# Substitutions in an antibody Fv against the DnaG Toprim domain

The target was the Toprim domain of DNA primase DnaG from *Caldivirga maquilingensis*: DTVIIVEGRADVVNLIKHGYRNVIAIEGASGGIPKTVIELSRRKTTIAFTDGDRGGEMILRELLKVADIDYIARAPP

The starting antibody Fv was: VH: QVQLQESGPGLVKPSQTLSLTCSFSGFFLGMEVIRLGWIRQPSGKGLEWLAHIDREDDKYYNPSLKSRLTISKDTSKNQVSLKITSVTAADTAVYFCARIGINRPVVKSWGQGTLVTVSS VL: DIQMTQSTSSLSASVGDRVTITCRASQSIGNYVNWYQQKPGKAVKLLIYWANNLQSGVPSRFSGSGSGTDYTLTISSLQQEDFATYFCQQDYSDSVTFGQGTKLEIK

The site centred on the target's Asp68 to Ala73, an acidic loop running into a strand. The first heavy-chain loop paired with this backbone and covered a neighbouring hydrophobic patch, while the third faced the target's Asp68 and Asp70. The light chain touched target Arg43.

Nothing was measured in a lab: every structure and every effect was a computed prediction. Each round was compared with the parent sequence, the best design so far, and only improvements were carried forward. Numbering is sequential along each chain.

## Round 1: heavy-chain p.Ile34Leu

Heavy-chain p.Ile34Leu was a predicted loss for binding. Isoleucine had rested against target Ile69, Asp70 and Ile72, pairing its backbone with that of Asp70. With leucine, the complex could not be modelled reliably. The two residues are isomers, so shape was the likely problem.

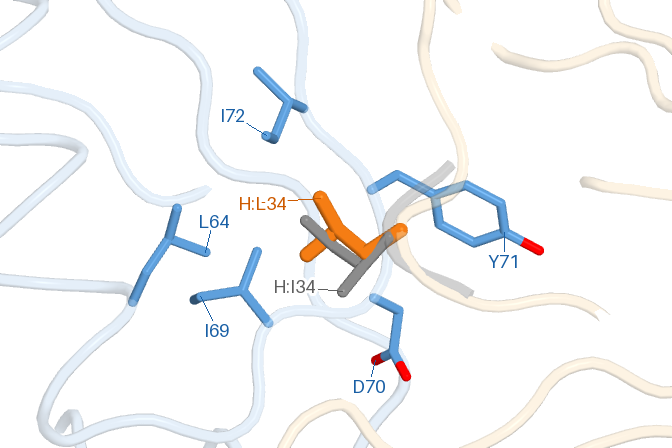
Heavy-chain p.Ile34Leu, with the old side chain gray, the new one orange, and target Leu64 and Ile69 to Ile72 blue. In every panel, a dashed line is a polar contact in that particular model; the description keeps to bonds found in a majority of the models.

## Round 2: heavy-chain p.Lys108His

Under heavy-chain p.Lys108His, predicted affinity went down. The third-loop lysine had formed salt bridges with target Asp68 and Asp70, whereas the variant had no dependable placement. Histidine, shorter and mostly uncharged, probably could not replace those bridges.

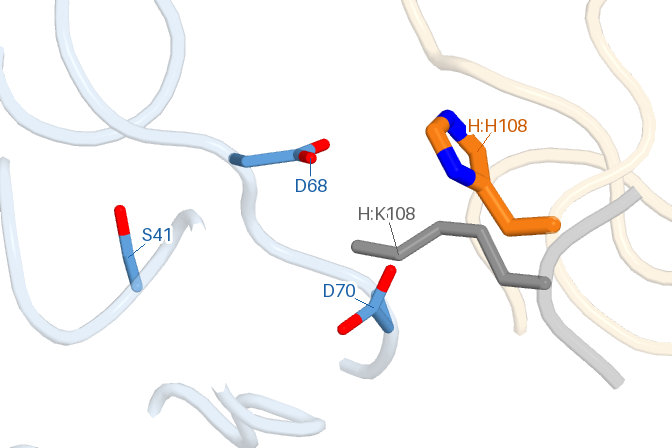
Heavy-chain p.Lys108His beside target Ser41, Asp68 and Asp70.

## Round 3: heavy-chain p.Arg99Asn

With heavy-chain p.Arg99Asn, the binder's affinity was expected to rise. This third-loop arginine had hydrogen-bonded to target Thr45, touched Tyr71 and formed a salt bridge with Asp70. Asparagine merely lay against Asp70.

However, heavy-chain Ile102 gained a backbone hydrogen bond to target Asp68, and heavy-chain Lys108 gained bonds to the backbone of target Ser41 and Lys44. The smaller residue may have let its neighbours settle, outweighing the lost bridge. It joined the parent sequence.

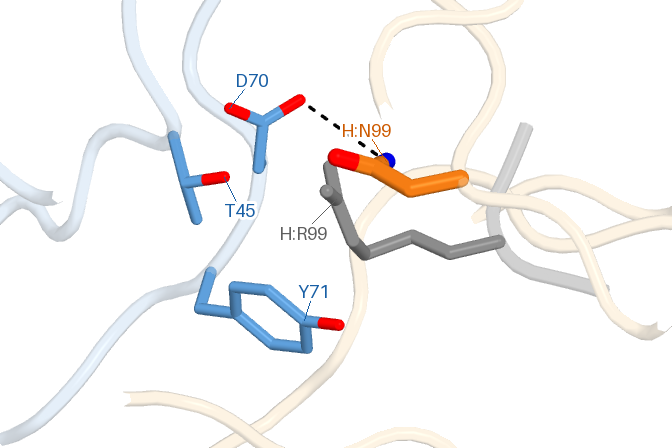
Heavy-chain p.Arg99Asn beside target Thr45, Asp70 and Tyr71.

## Round 4: heavy-chain p.Asn99Val

For heavy-chain p.Asn99Val, predicted affinity was unaltered. Both residues leaned on target Asp70, suggesting that compactness mattered more than polarity at this stage. Asparagine stayed.

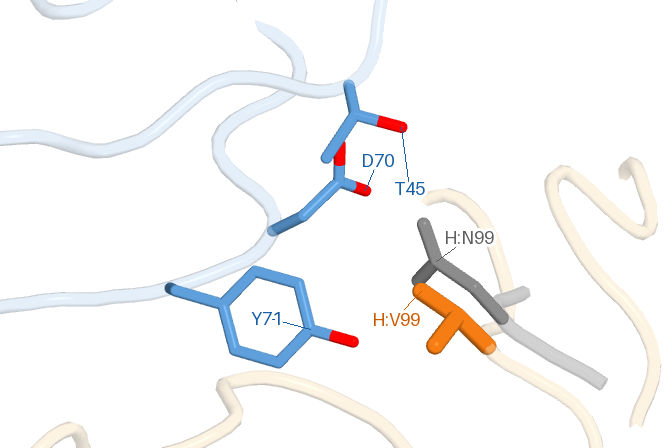
Heavy-chain p.Asn99Val near target Thr45, Asp70 and Tyr71.

## Round 5: heavy-chain p.Val33Leu

Heavy-chain p.Val33Leu registered as a predicted regression from the parent sequence. Either first-loop residue contacted target Tyr71, and heavy-chain Ile102 even gained contact with target Leu64. The contacts did not explain the decline.

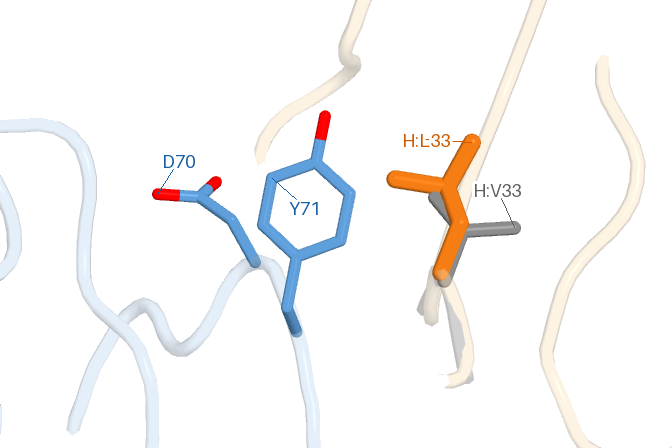
Heavy-chain p.Val33Leu beside target Asp70 and Tyr71.

## Round 6: heavy-chain p.Lys108Asp

Heavy-chain p.Lys108Asp was a large predicted loss for binding. Lysine had bridged target Asp68 and Asp70 and hydrogen-bonded to the backbone of Ser41, Lys44 and Asp68. No trustworthy complex emerged with aspartate, whose negative charge would probably be repelled there.

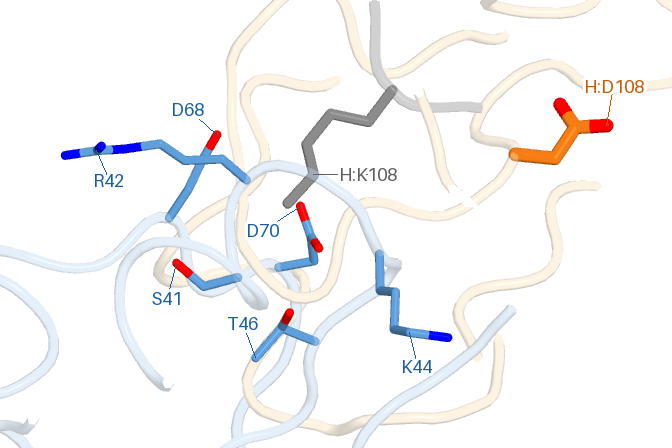
Heavy-chain p.Lys108Asp overlaid on the parent's pose, near target Ser41, Lys44, Asp68 and Asp70.

## Round 7: heavy-chain p.Gly101Met

Under heavy-chain p.Gly101Met, modelled affinity held steady. Methionine settled against target Asp68, which the third-loop glycine had only grazed, and heavy-chain Gln1 reached target Asp1. Meanwhile, light-chain Tyr49 lost target Arg42 and Arg43, and light-chain Trp50 lost Arg42. Gains and losses may have cancelled.

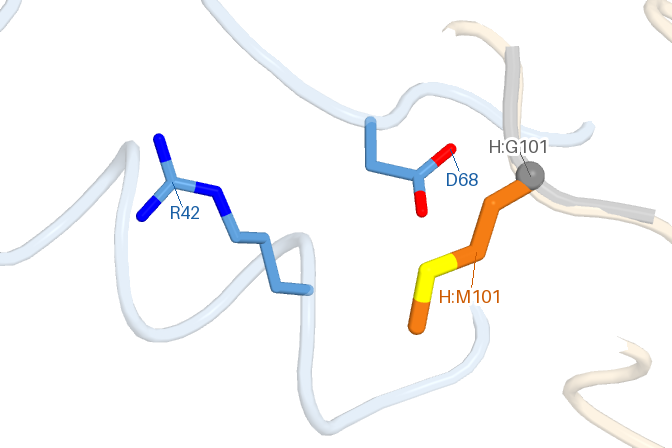
Heavy-chain p.Gly101Met beside target Arg42 and Asp68.

## Round 8: heavy-chain p.Val33Ile

A binder carrying heavy-chain p.Val33Ile was expected to keep about the same affinity. Contact with target Tyr71 persisted, while heavy-chain Arg55 gained a salt bridge to target Glu57 and heavy-chain Ile102 reached target Leu64, without evident benefit. Unlike leucine, isoleucine shares valine's branching near the backbone, which may explain why it was tolerated.

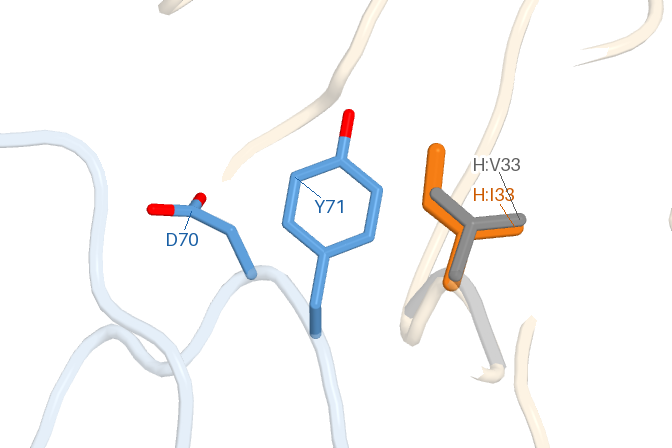
Heavy-chain p.Val33Ile near target Asp70 and Tyr71.

## Round 9: heavy-chain p.Lys108Ala

For heavy-chain p.Lys108Ala, predicted affinity was severely compromised. Alanine could supply neither lysine's salt bridges nor its side-chain hydrogen bonds, and the binder's placement became uncertain. Simply avoiding a negative charge near target Asp68 and Asp70 was apparently not enough.

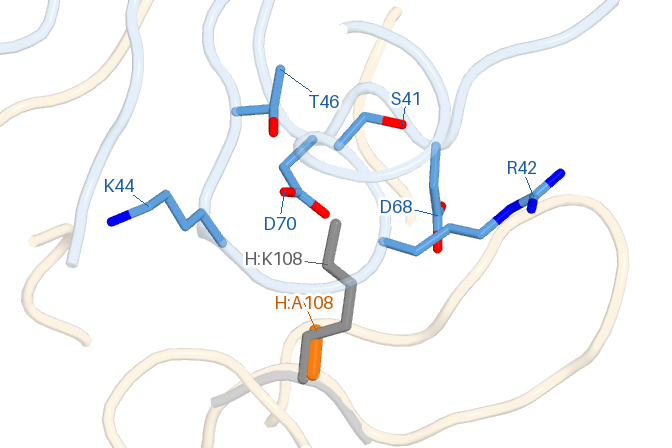
Heavy-chain p.Lys108Ala overlaid on the parent's pose, near target Ser41, Lys44, Asp68 and Asp70.

## Round 10: heavy-chain p.Phe28Trp

Heavy-chain p.Phe28Trp registered no clear predicted change from the parent sequence. Both first-loop rings covered target Ile4, Tyr20, Ile47, Phe49 and Ala73. Tryptophan gave up target Leu15 and hydrogen-bonded to Tyr20, while, among other shifts, heavy-chain Phe27 lost its bond to that tyrosine. The patch seemed to accept either aromatic residue.

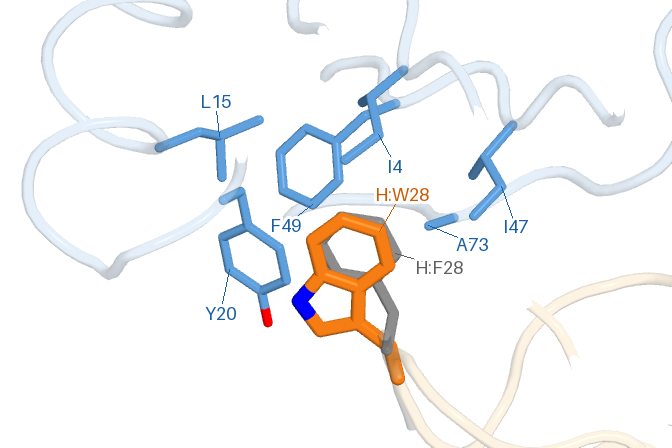
Heavy-chain p.Phe28Trp among target Ile4, Leu15, Tyr20, Ile47, Phe49 and Ala73.

## Round 11: heavy-chain p.Ile34Ala

Heavy-chain p.Ile34Ala was a predicted gain for binding. Alanine surrendered contacts with target Leu64, Ile69 and Ile72 but still touched Asp70 and paired with its backbone. Heavy-chain Arg55 gained a salt bridge to target Glu57, and heavy-chain Asn99 now met and hydrogen-bonded to target Tyr71.

Together with the earlier leucine result, this suggested that backbone fit mattered more here than hydrophobic bulk. Alanine was carried forward.

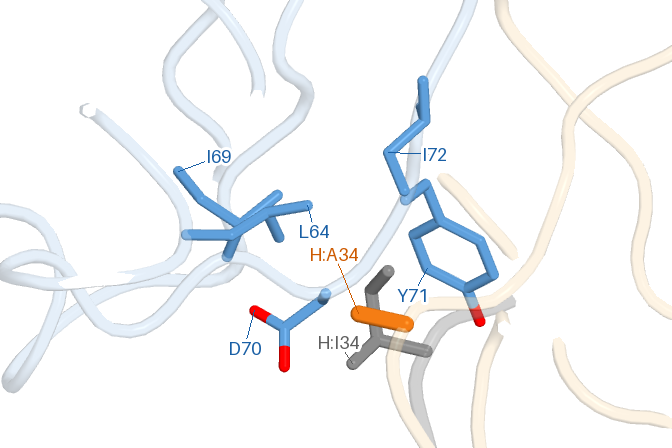
Heavy-chain p.Ile34Ala beside target Leu64 and Ile69 to Ile72.

## Round 12: light-chain p.Leu54Gln

Under light-chain p.Leu54Gln, computed affinity stayed level. This second-loop position only brushed target Arg43 with either residue, so its polarity probably mattered little.

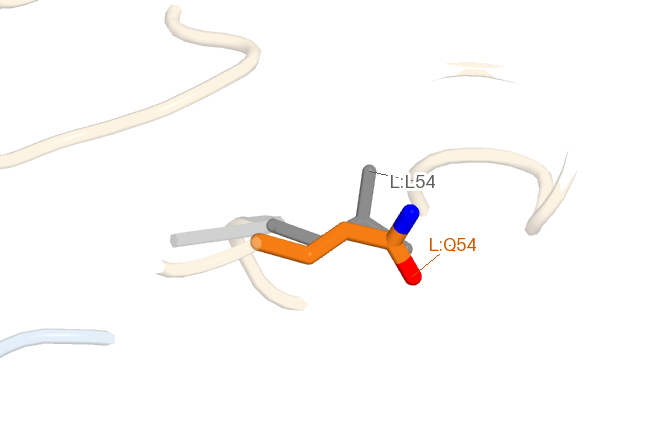
Light-chain p.Leu54Gln, with no target residue close enough to draw.

## Round 13: heavy-chain p.Val33Tyr

With heavy-chain p.Val33Tyr, affinity was expected to fall sharply. Valine had nestled against target Tyr71, but the variant could not be positioned with confidence. A large ring probably crowded the backbone pairing made by heavy-chain Glu32 and Ala34 on either side.

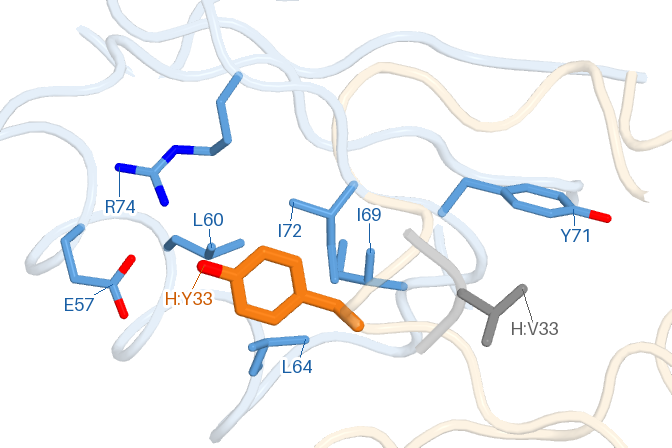
Heavy-chain p.Val33Tyr overlaid on the parent's pose, with target residues including Ile69, Tyr71 and Ile72.

## Round 14: heavy-chain p.Gly30Val

For heavy-chain p.Gly30Val, predicted affinity was badly compromised. Glycine had scarcely reached target Ile72, yet valine left no reliable complex. The first loop may need glycine's flexibility or small size, a role that direct contacts would not reveal.

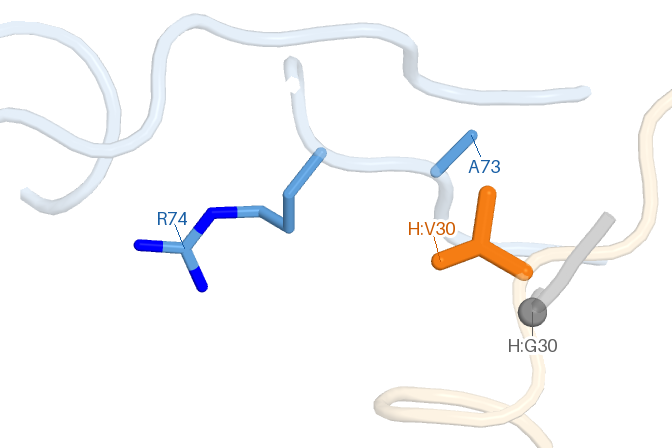
Heavy-chain p.Gly30Val near target Ala73 and Arg74.

## Round 15: light-chain p.Tyr49Thr

Light-chain p.Tyr49Thr came out as a predicted regression from the parent sequence. The framework tyrosine had lain against target Arg42 and Arg43, whereas threonine hardly reached Arg42. Heavy-chain Asn99 and Asn103 gained hydrogen bonds, but heavy-chain Phe27 lost its hold on target Ile4 and Tyr20. The ring may therefore have steadied the whole Fv's orientation.

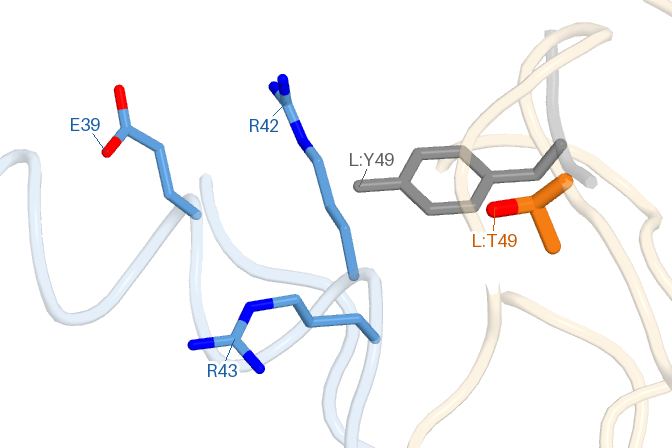
Light-chain p.Tyr49Thr beside target Glu39, Arg42 and Arg43.

## Round 16: heavy-chain p.Asn103Thr

Heavy-chain p.Asn103Thr was a modelled gain for binding. The third-loop asparagine had only skimmed target Leu64 to Asp68. Threonine fitted against Val66, Ala67 and Asp68, making both backbone and side-chain hydrogen bonds to Asp68. Its hydroxyl and methyl groups plausibly suited this partly acidic, partly nonpolar surface. Although heavy-chain Phe28 lost contact with target Leu15, the substitution entered the parent sequence.

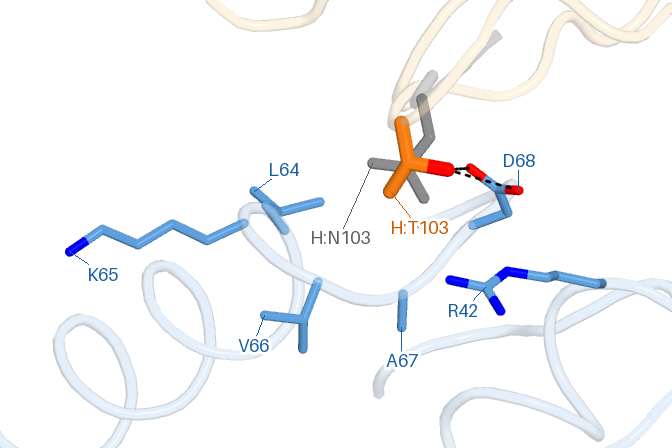
Heavy-chain p.Asn103Thr beside target Arg42 and Leu64 to Asp68.

## Round 17: heavy-chain p.Asn99Arg

Under heavy-chain p.Asn99Arg, predicted affinity went down steeply. Asparagine had touched target Asp70 and hydrogen-bonded to Tyr71; restoring arginine gave no convincing complex. Since the starting design had accommodated arginine, the intervening substitutions may have favored a fit with less room for it.

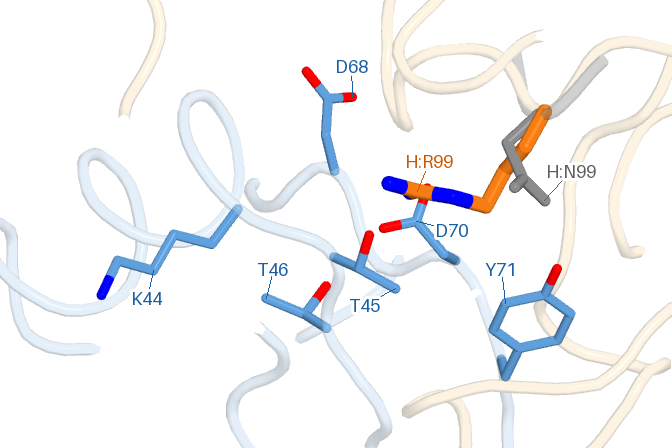
Heavy-chain p.Asn99Arg overlaid on the parent's pose, near target Thr45, Asp68, Asp70 and Tyr71.

## The resulting design

The best design combined heavy-chain p.Ile34Ala, p.Arg99Asn and p.Asn103Thr. Its predicted binding was far better than the starting design's, and its interface was modelled with confidence.

Its sequence was: VH: QVQLQESGPGLVKPSQTLSLTCSFSGFFLGMEVARLGWIRQPSGKGLEWLAHIDREDDKYYNPSLKSRLTISKDTSKNQVSLKITSVTAADTAVYFCANIGITRPVVKSWGQGTLVTVSS VL: DIQMTQSTSSLSASVGDRVTITCRASQSIGNYVNWYQQKPGKAVKLLIYWANNLQSGVPSRFSGSGSGTDYTLTISSLQQEDFATYFCQQDYSDSVTFGQGTKLEIK

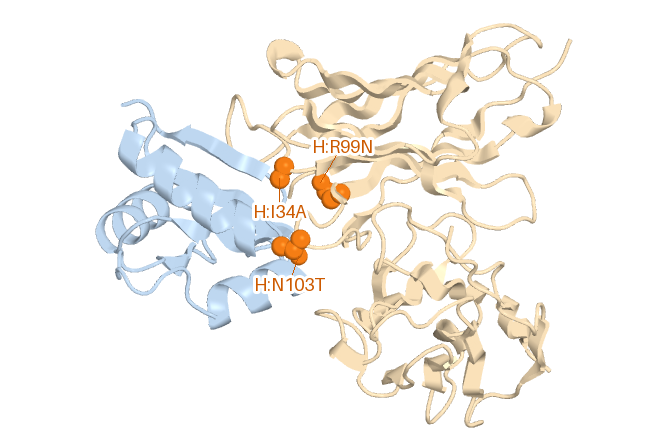
The whole complex, with the target pale blue, the binder pale orange, and heavy-chain Ala34, Asn99 and Thr103 as orange spheres.

## What the predictions favored

Around target Asp68 and Asp70, the predictions favored a long, positive lysine at heavy-chain 108, a compact residue at heavy-chain 99 and a hydrogen-bonding threonine at heavy-chain 103.

Along the target strand, they favored backbone pairing through heavy-chain 32 and 34, with a small alanine at 34, valine or isoleucine at 33 and glycine at 30. Aromatic rings at heavy-chain 27 and 28 covered the hydrophobic patch, and light-chain Tyr49 braced against target Arg42 and Arg43.

The heavy-chain choices to avoid were histidine, alanine or aspartate at 108, arginine at 99, leucine at 34, leucine or tyrosine at 33, and valine at 30. In the light chain, the predictions argued against trading the ring at 49 for threonine.